The target is ZapA, a cell division protein from Lactobacillaceae: MPKQRFKVTIDGHDYNLVGNSSSEHIKTVTELLNQQIKQIKQISPKLDDQTISVLLAFNAISDQLKLQAKLDRSNQY

The starting design is a 72-residue minibinder: SKIDKLIEKLKRLKKEIKDENLREALKFIIAELEELREIGVSERVLKFLASIVEMYFKKKGVEVDLQPIFNN

In silico complex, binder last:
């Protein structure tokens, strides 16, 4: 797939992304990121942007590992 | 286990830190590591997560060396 450029807004900041994903996929990812940021801010309103970014990264890696474990267990079903 | 050592080190660090932002971040990170402990995490992934924590703390002005946990 050819690489495309996307302009996205995350937590009120604009970014230029490059990737081979569809625009629909990028829109979905961006919406999920903004929802997770809102949830983190509701739980801990004093966190700065850098801390929120680290928590997002940690949570995403954790979710990936949890999904991989489920896939490994479900290979017989 | 290495994940137990990491969790314990971060819990001790949390007791020493006064910055509310860092303390809250440690609370989230420790809780997530405790979930990952129940699933099982490779040492390679655990070292990567520890390096993310080290980098975050360095940018906040706190030097933390977590790599000795992975040296036996």
């Amino acid at each position: 797939m050819p690489k495309q450029r996307f302009k996205v807004t995350i937590d009120g900041h604009d970014y230029n992304l490059v990737g081979n994903s569809s625009s629909e996929h990028i829109k979905t990812v961006t919406e999920l990121l903004n929802q997770q940021i809102k949830q983190i801010k509701q739980i801990s309103p004093k966190l700065d942007d850098q801390t929120i970014s680290v928590l997002l990264a940690f949570n995403a890696i954790s979710d990936q590992l949890k999904l991989q474990a489920k896939l490994d267990r479900s290979n017989q079903y | 286990s290495k994940i137990d050592k990491l969790i314990e080190k971060l819990k001790r660090l949390k007791k020493e830190i006064k910055d509310e932002n860092l303390r809250e971040a440690l609370k989230f990170i420790i809780a997530e590591l405790e979930e990952l402990r129940e699933i099982g995490v490779s040492e390679r992934v655990l070292k990567f997560l520890a390096s993310i924590v080290e980098m975050y703390f360095k940018k906040k002005g706190v030097e933390v060396d977590l790599q000795p946990i992975f040296n036996n």

The site on ZapA is mostly helical. A loop carrying L47 and D48 lies at one end, the hydrophobic L55, F58, I61 and L65 run through the middle, and K66 sits toward the other end. The binder meets this surface mainly with its second and third helices.

All structures and binding outcomes here are computer predictions, not measurements. Each variant makes one or two swaps in the working design, the best binder so far.

## Variant 1: positions 25 and 35

What is the verdict on A to I at position 25 with E to K at position 35? Highly detrimental to predicted binding.

Both sit in the binder's second helix, where A25 grazes target T51 and L55, and E35 forms a salt bridge with target K66. The variant has no reliable pose. Isoleucine may crowd the interface, and lysine may repel K66.

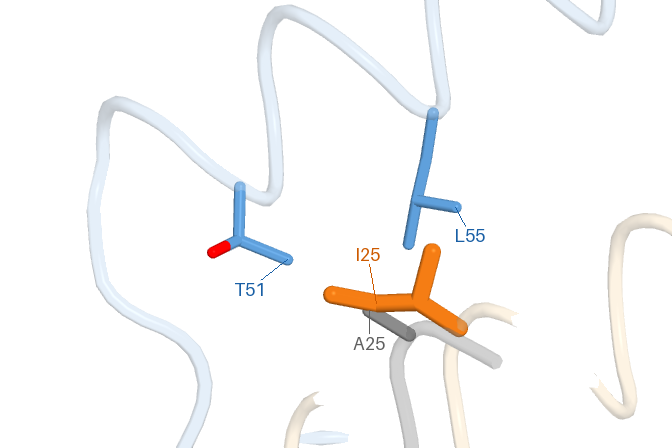
A to I at position 25 beside target T51 and L55, with the old side chain gray, the new one orange and target residues blue. Here and below, any dashes link polar atoms that lie close in one sampled model; the text follows the consensus of the predictions, so the two can differ.

## Variant 2: position 39

Is binding gained or reduced with I to V at position 39? Neither; the prediction is about the same.

Both side chains rest against target K66 from the second helix, so isoleucine's extra carbon seems to add little. The working design keeps I39.

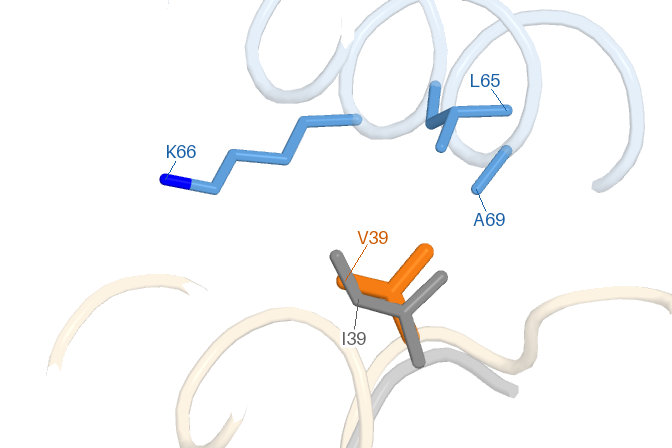
I to V at position 39, with target L65, K66 and A69.

## Variant 3: positions 24 and 33

Would you expect E to R at position 24 and L to I at position 33 to help? No, they are predicted to hinder engagement.

On the second helix, binder E24 hydrogen-bonds to target S44 and touches L47, while binder L33 meets target F58. The variant cannot be placed with confidence. Either the charge reversal or the altered branching could be responsible.

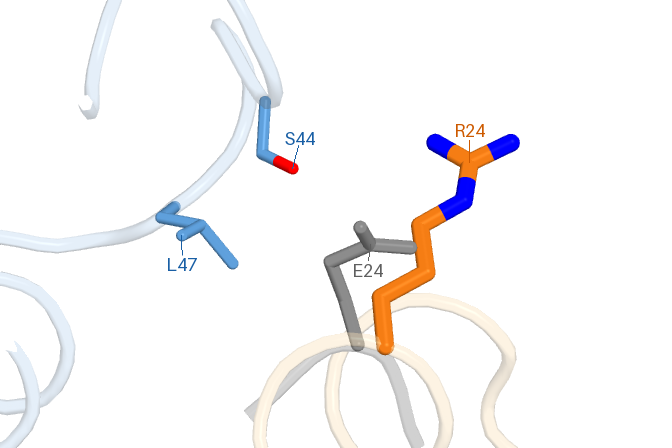
E to R at position 24, with target S44 and L47.

## Variant 4: positions 41 and 60

Do V to Q at position 41 and K to F at position 60 compromise binding? Yes, in the prediction they do.

The binder's loop residue V41 touches target L65, and its third-helix K60 pairs with target D48. No dependable pose emerges, but glutamine is a polar partner for leucine, and phenylalanine cannot form a salt bridge.

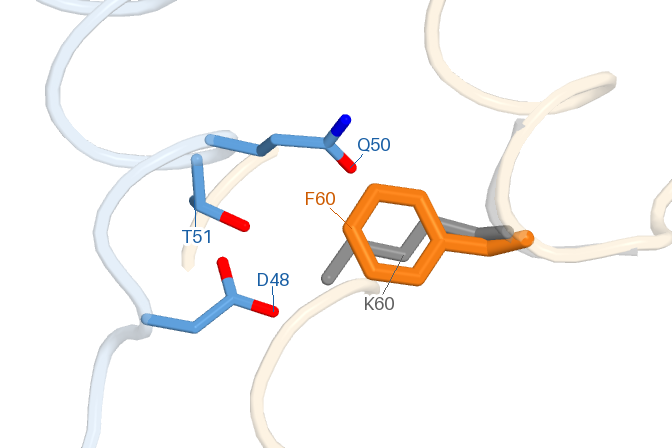
K to F at position 60, with target D48, Q50 and T51.

## Variant 5: positions 21 and 56

What is the verdict on N to Q at position 21 with Y to W at position 56? Detrimental, as modelled.

Binder N21, on the second helix, and Y56, on the third, both hydrogen-bond to target T51. Tryptophan is bulkier than tyrosine and lacks its hydroxyl, which may matter, but with two swaps and an uncertain pose the cause stays open.

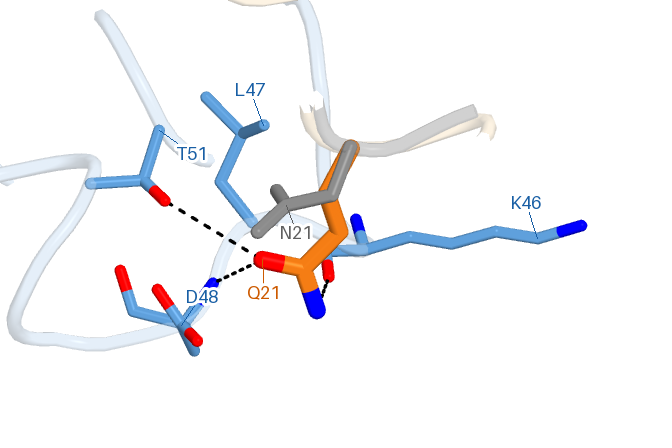
N to Q at position 21, with target K46, L47, D48 and T51.

## Variant 6: positions 28 and 49

Is binding gained or reduced with F to M at position 28 and L to F at position 49? Predicted binding is reduced.

Binder F28 lies against target I43 and L55 from the second helix, and binder L49 against target F58 and I61 from the third. The variant's placement is unclear. Both swaps stay hydrophobic, which suggests a problem of shape.

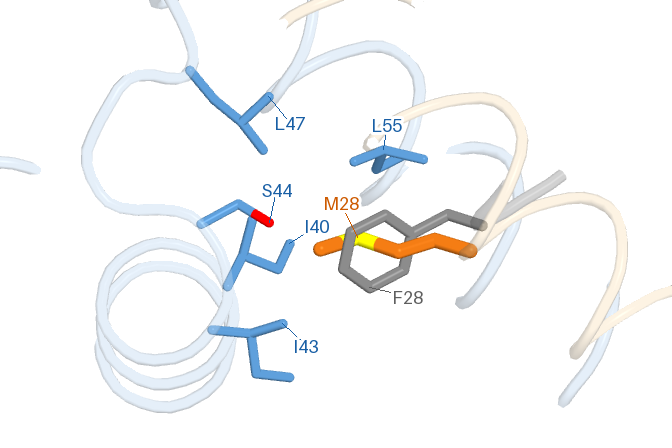
F to M at position 28, with target I40, I43, S44, L47 and L55.

## Variant 7: position 49

Would you expect L to V at position 49 to help? No, modelled engagement suffers.

Leucine reaches target F58 and I61. The shorter valine may fall short of them, though there is no trustworthy pose to confirm this.

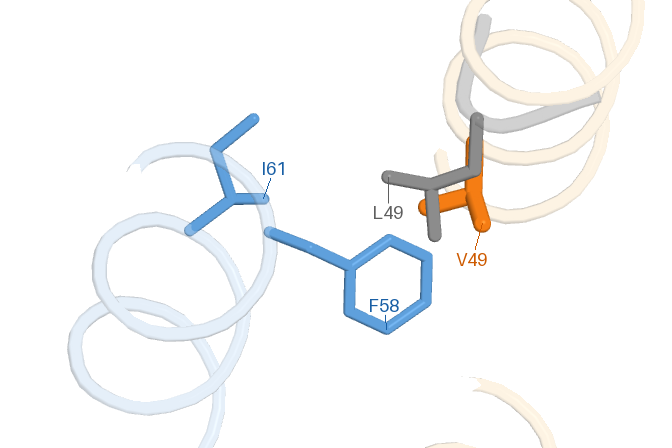
L to V at position 49, with target F58 and I61.

## Variant 8: positions 17 and 21

Do I to V at position 17 and N to Q at position 21 compromise binding? No, they are a predicted improvement.

Position 17, in a binder loop, has no lasting target contact before or after. Binder Q21 keeps asparagine's contact with target L47 and its hydrogen bonds to target T51 and the D48 backbone. It also settles against D48 and bonds to the target's K46 backbone.

Glutamine's longer reach is a plausible explanation, although neither swap is tested alone. Both enter the working design.

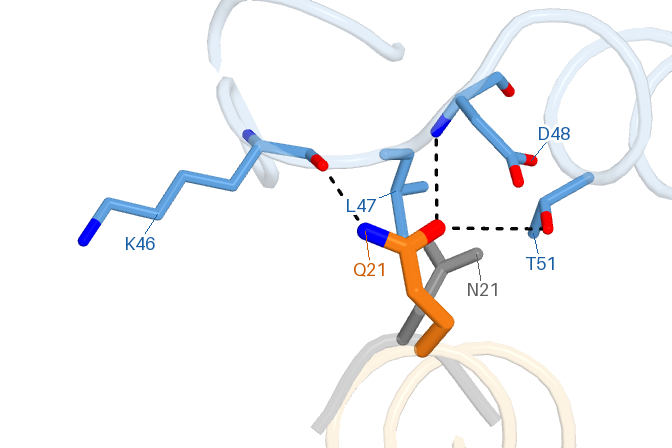
N to Q at position 21, with target K46, L47, D48 and T51.

## Variant 9: positions 32 and 60

What is the verdict on E to A at position 32 with K to Y at position 60? The computed effect is detrimental.

Binder E32, on the second helix, touches target F58, hydrogen-bonds to S62 and pairs with K66. Alanine avoids a like charge near target D63 but keeps only the F58 contact. Tyrosine trades the salt bridge to target D48 for a hydrogen bond. Either lost charge pair could matter.

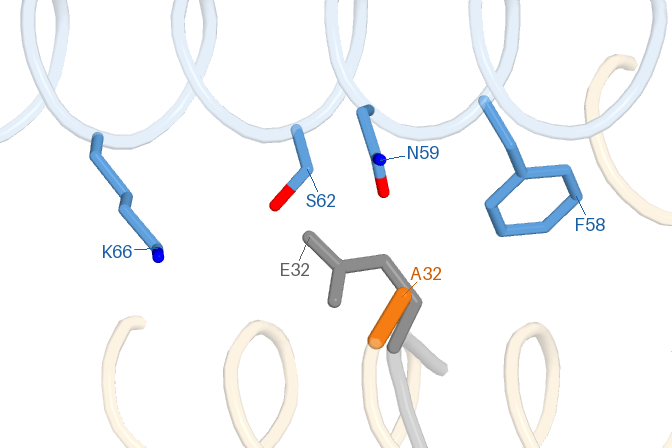
E to A at position 32, with target F58, N59, S62 and K66.

## Variant 10: position 49

Is binding gained or reduced with L to E at position 49? Reduced, according to the prediction.

Glutamate still touches target F58 but loses I61, while binder I52 now meets F58 too. A charge is probably costly on this hydrophobic patch, where it must shed water without gaining a partner.

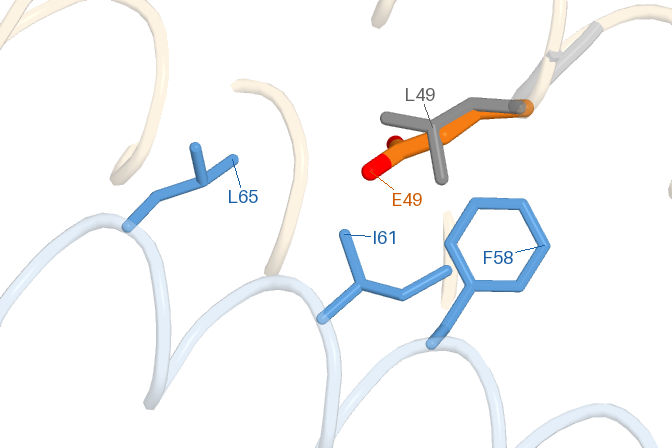
L to E at position 49, with target F58, I61 and L65.

## Variant 11: positions 28 and 56

Would you expect F to L at position 28 and Y to N at position 56 to help? No, they are expected to hinder engagement.

Leucine keeps target L55 but loses I43. Asparagine stays against target V54 but hydrogen-bonds to Q50 instead of T51, and binder Q21 loses its T51 bond as well. The smaller side chains seem unable to cover the same ground.

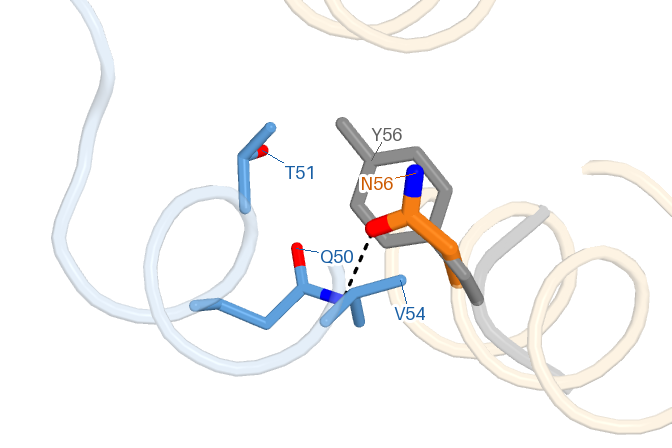
Y to N at position 56, with target Q50, T51 and V54.

## Variant 12: positions 35 and 36

Do E to D at position 35 and L to Q at position 36 compromise binding? Yes, predicted binding falls sharply.

On the second helix, binder E35 pairs with target K66, and binder L36 lies against target S62 and L65. The variant finds no convincing pose. Aspartate may be too short for the salt bridge, or glutamine too polar for leucine's place.

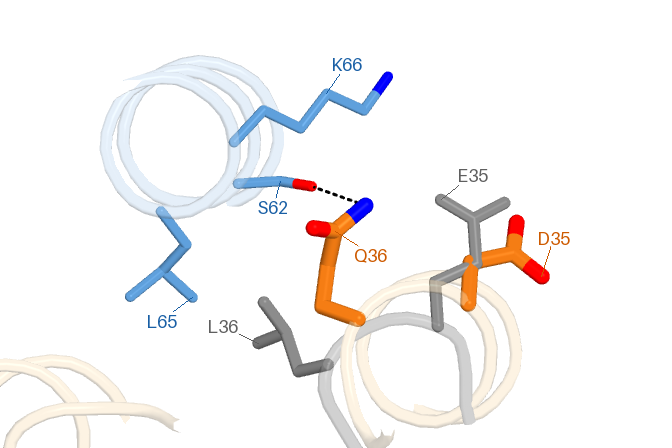
L to Q at position 36 and E to D at position 35, with target S62, L65 and K66.

## Variant 13: position 29

What is the verdict on I to R at position 29? Severely detrimental in the prediction.

From the second helix, binder I29 nestles against target L55 and F58. Arginine would bring a long, charged side chain into the hydrophobic middle of the site, which may be why no reliable complex is found.

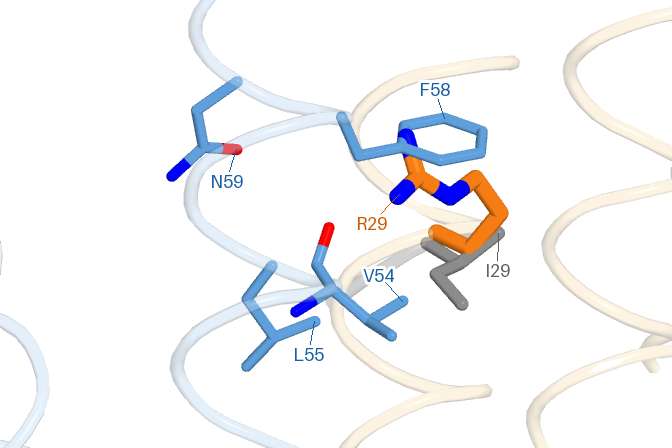
I to R at position 29, overlaid on the working design's pose, with target V54, L55, F58 and N59.

## Variant 14: position 21

Is binding gained or reduced with Q to H at position 21? Modelled binding is greatly reduced.

Glutamine hydrogen-bonds to target T51 and the backbone of K46 and D48. Histidine's rigid ring probably cannot match that geometry, though the new pose is too uncertain to tell.

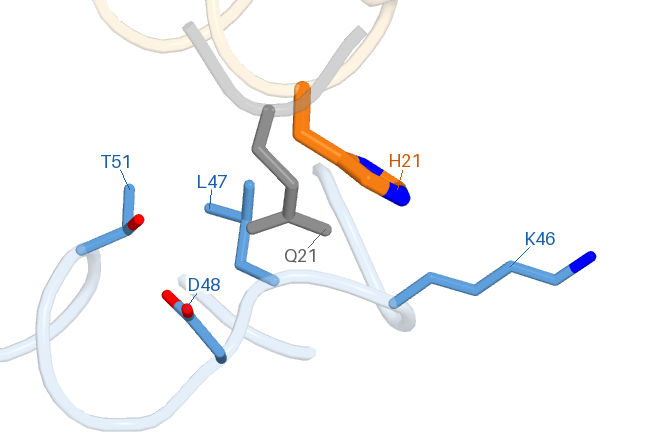
Q to H at position 21, with target K46, L47, D48 and T51.

## Variant 15: position 36

Would you expect L to V at position 36 to help? No, computed engagement is poorer.

Valine touches target S62 and L65, just as leucine does. Farther away, binder K59 loses contact with target Q50. The local contacts do not explain the decline.

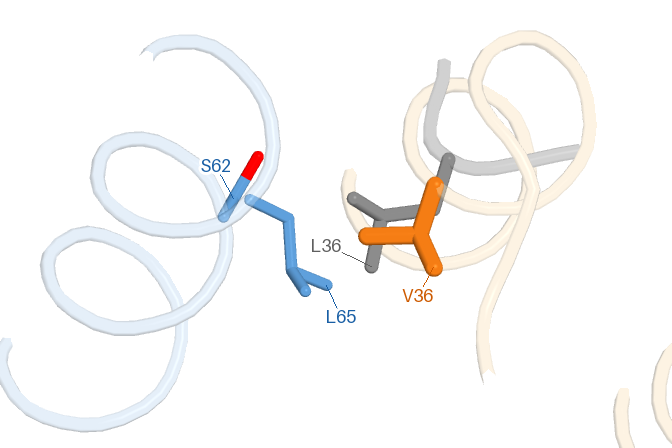
L to V at position 36, with target S62 and L65.

## Variant 16: position 60

Does K to Q at position 60 compromise binding? Yes, it is predicted to.

The salt bridge to target D48 disappears, and glutamine only brushes target Q50. Binder Q21 gains contacts with target D48 and T51 but loses its bond to the K46 backbone, and binder E24 leaves target L47. The positive charge appears to help secure this end of the interface.

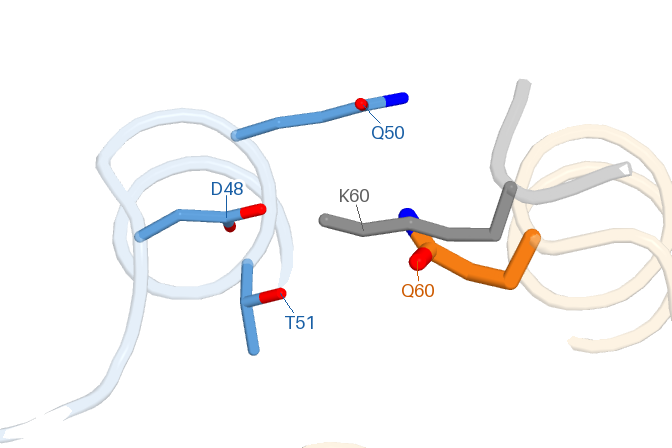
K to Q at position 60, with target D48, Q50 and T51.

## Variant 17: position 45

What is the verdict on V to G at position 45? Highly beneficial to predicted binding.

In the working design, this third-helix valine only skims target I61 and L65, and glycine just grazes L65. The larger changes lie elsewhere: binder F28 gains target I40, binder L49 gains target L65, and the backbone of binder I39 hydrogen-bonds to target R73. Meanwhile, binder E24, E35 and L36 lose packing against target S44, K66 and L65, respectively.

Removing the side chain may let the binder settle into a better fit. G45 joins the working design.

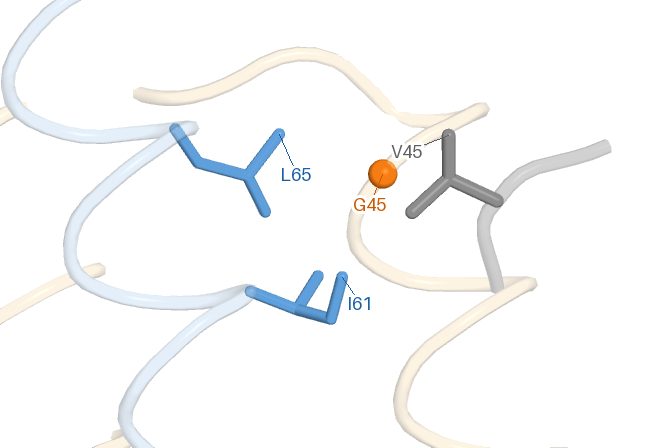
V to G at position 45, with target I61 and L65.

## Variant 18: position 49

Is binding gained or reduced with L to F at position 49 on its own? Greatly reduced, as modelled.

Phenylalanine keeps leucine's contacts with target F58, I61 and L65 and adds S62, while binder E24 regains packing against target S44. These contacts do not account for the drop, though the larger ring may strain the fit.

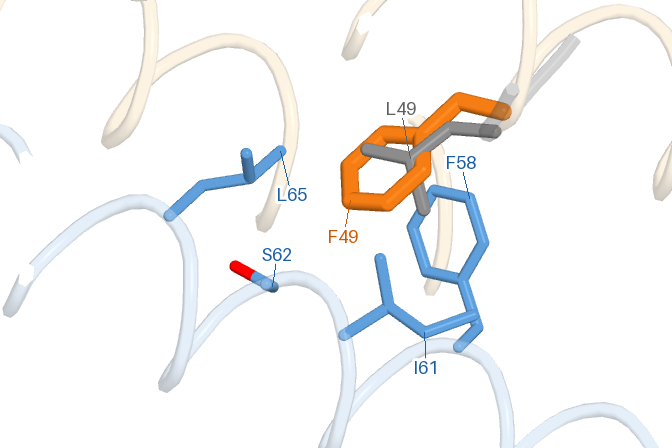
L to F at position 49, with target F58, I61, S62 and L65.

## Variant 19: positions 45 and 60

Would you expect G to M at position 45 and K to A at position 60 to help? No, they are predicted to hinder engagement badly.

Methionine presses against target L65, while alanine gives up lysine's salt bridge to target D48 and hydrogen bond to Q50. The contacts gained with glycine, from binder F28, I39 and L49, also vanish. Restored bulk and lost charge may both contribute.

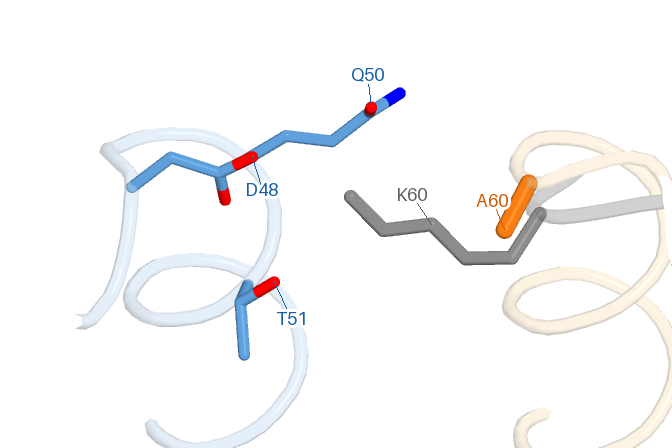
K to A at position 60, with target D48, Q50 and T51.

## What ZapA wants from a binder

The best design overall is variant 17: SKIDKLIEKLKRLKKEVKDEQLREALKFIIAELEELREIGVSERGLKFLASIVEMYFKKKGVEVDLQPIFNN

It carries I to V at position 17, N to Q at position 21 and V to G at position 45. Its predicted binding is far better than the starting design's, and its interface is modelled with confidence.

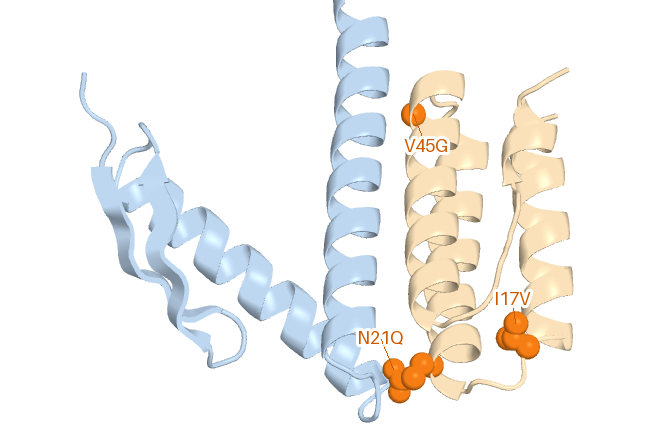
The final complex, with the target pale blue, the binder pale orange and side chains that differ from the start as orange spheres.

In the middle of the site, the predictions favor hydrophobic binder residues: F28 against target I40, I43 and L55, and I29, L33 and L49 around target F58. Leucine at 49 beats valine, glutamate and phenylalanine, and leucine at 36 beats valine. At nearby position 45, glycine does much better than valine.

At the loop end, they favor a flexible amide at binder position 21 to reach the target backbone, tyrosine at 56 for target T51, and lysine at 60 for target D48. At the other end, glutamates at binder positions 32 and 35 pair with target K66. The evidence for positions 28, 32, 33, 35 and 56 comes only from paired swaps, so it is less certain.

The predictions argue against putting charge into the hydrophobic middle, placing histidine at 21, removing the positive charge at 60, or enlarging the side chain at 49 just to touch more of the target.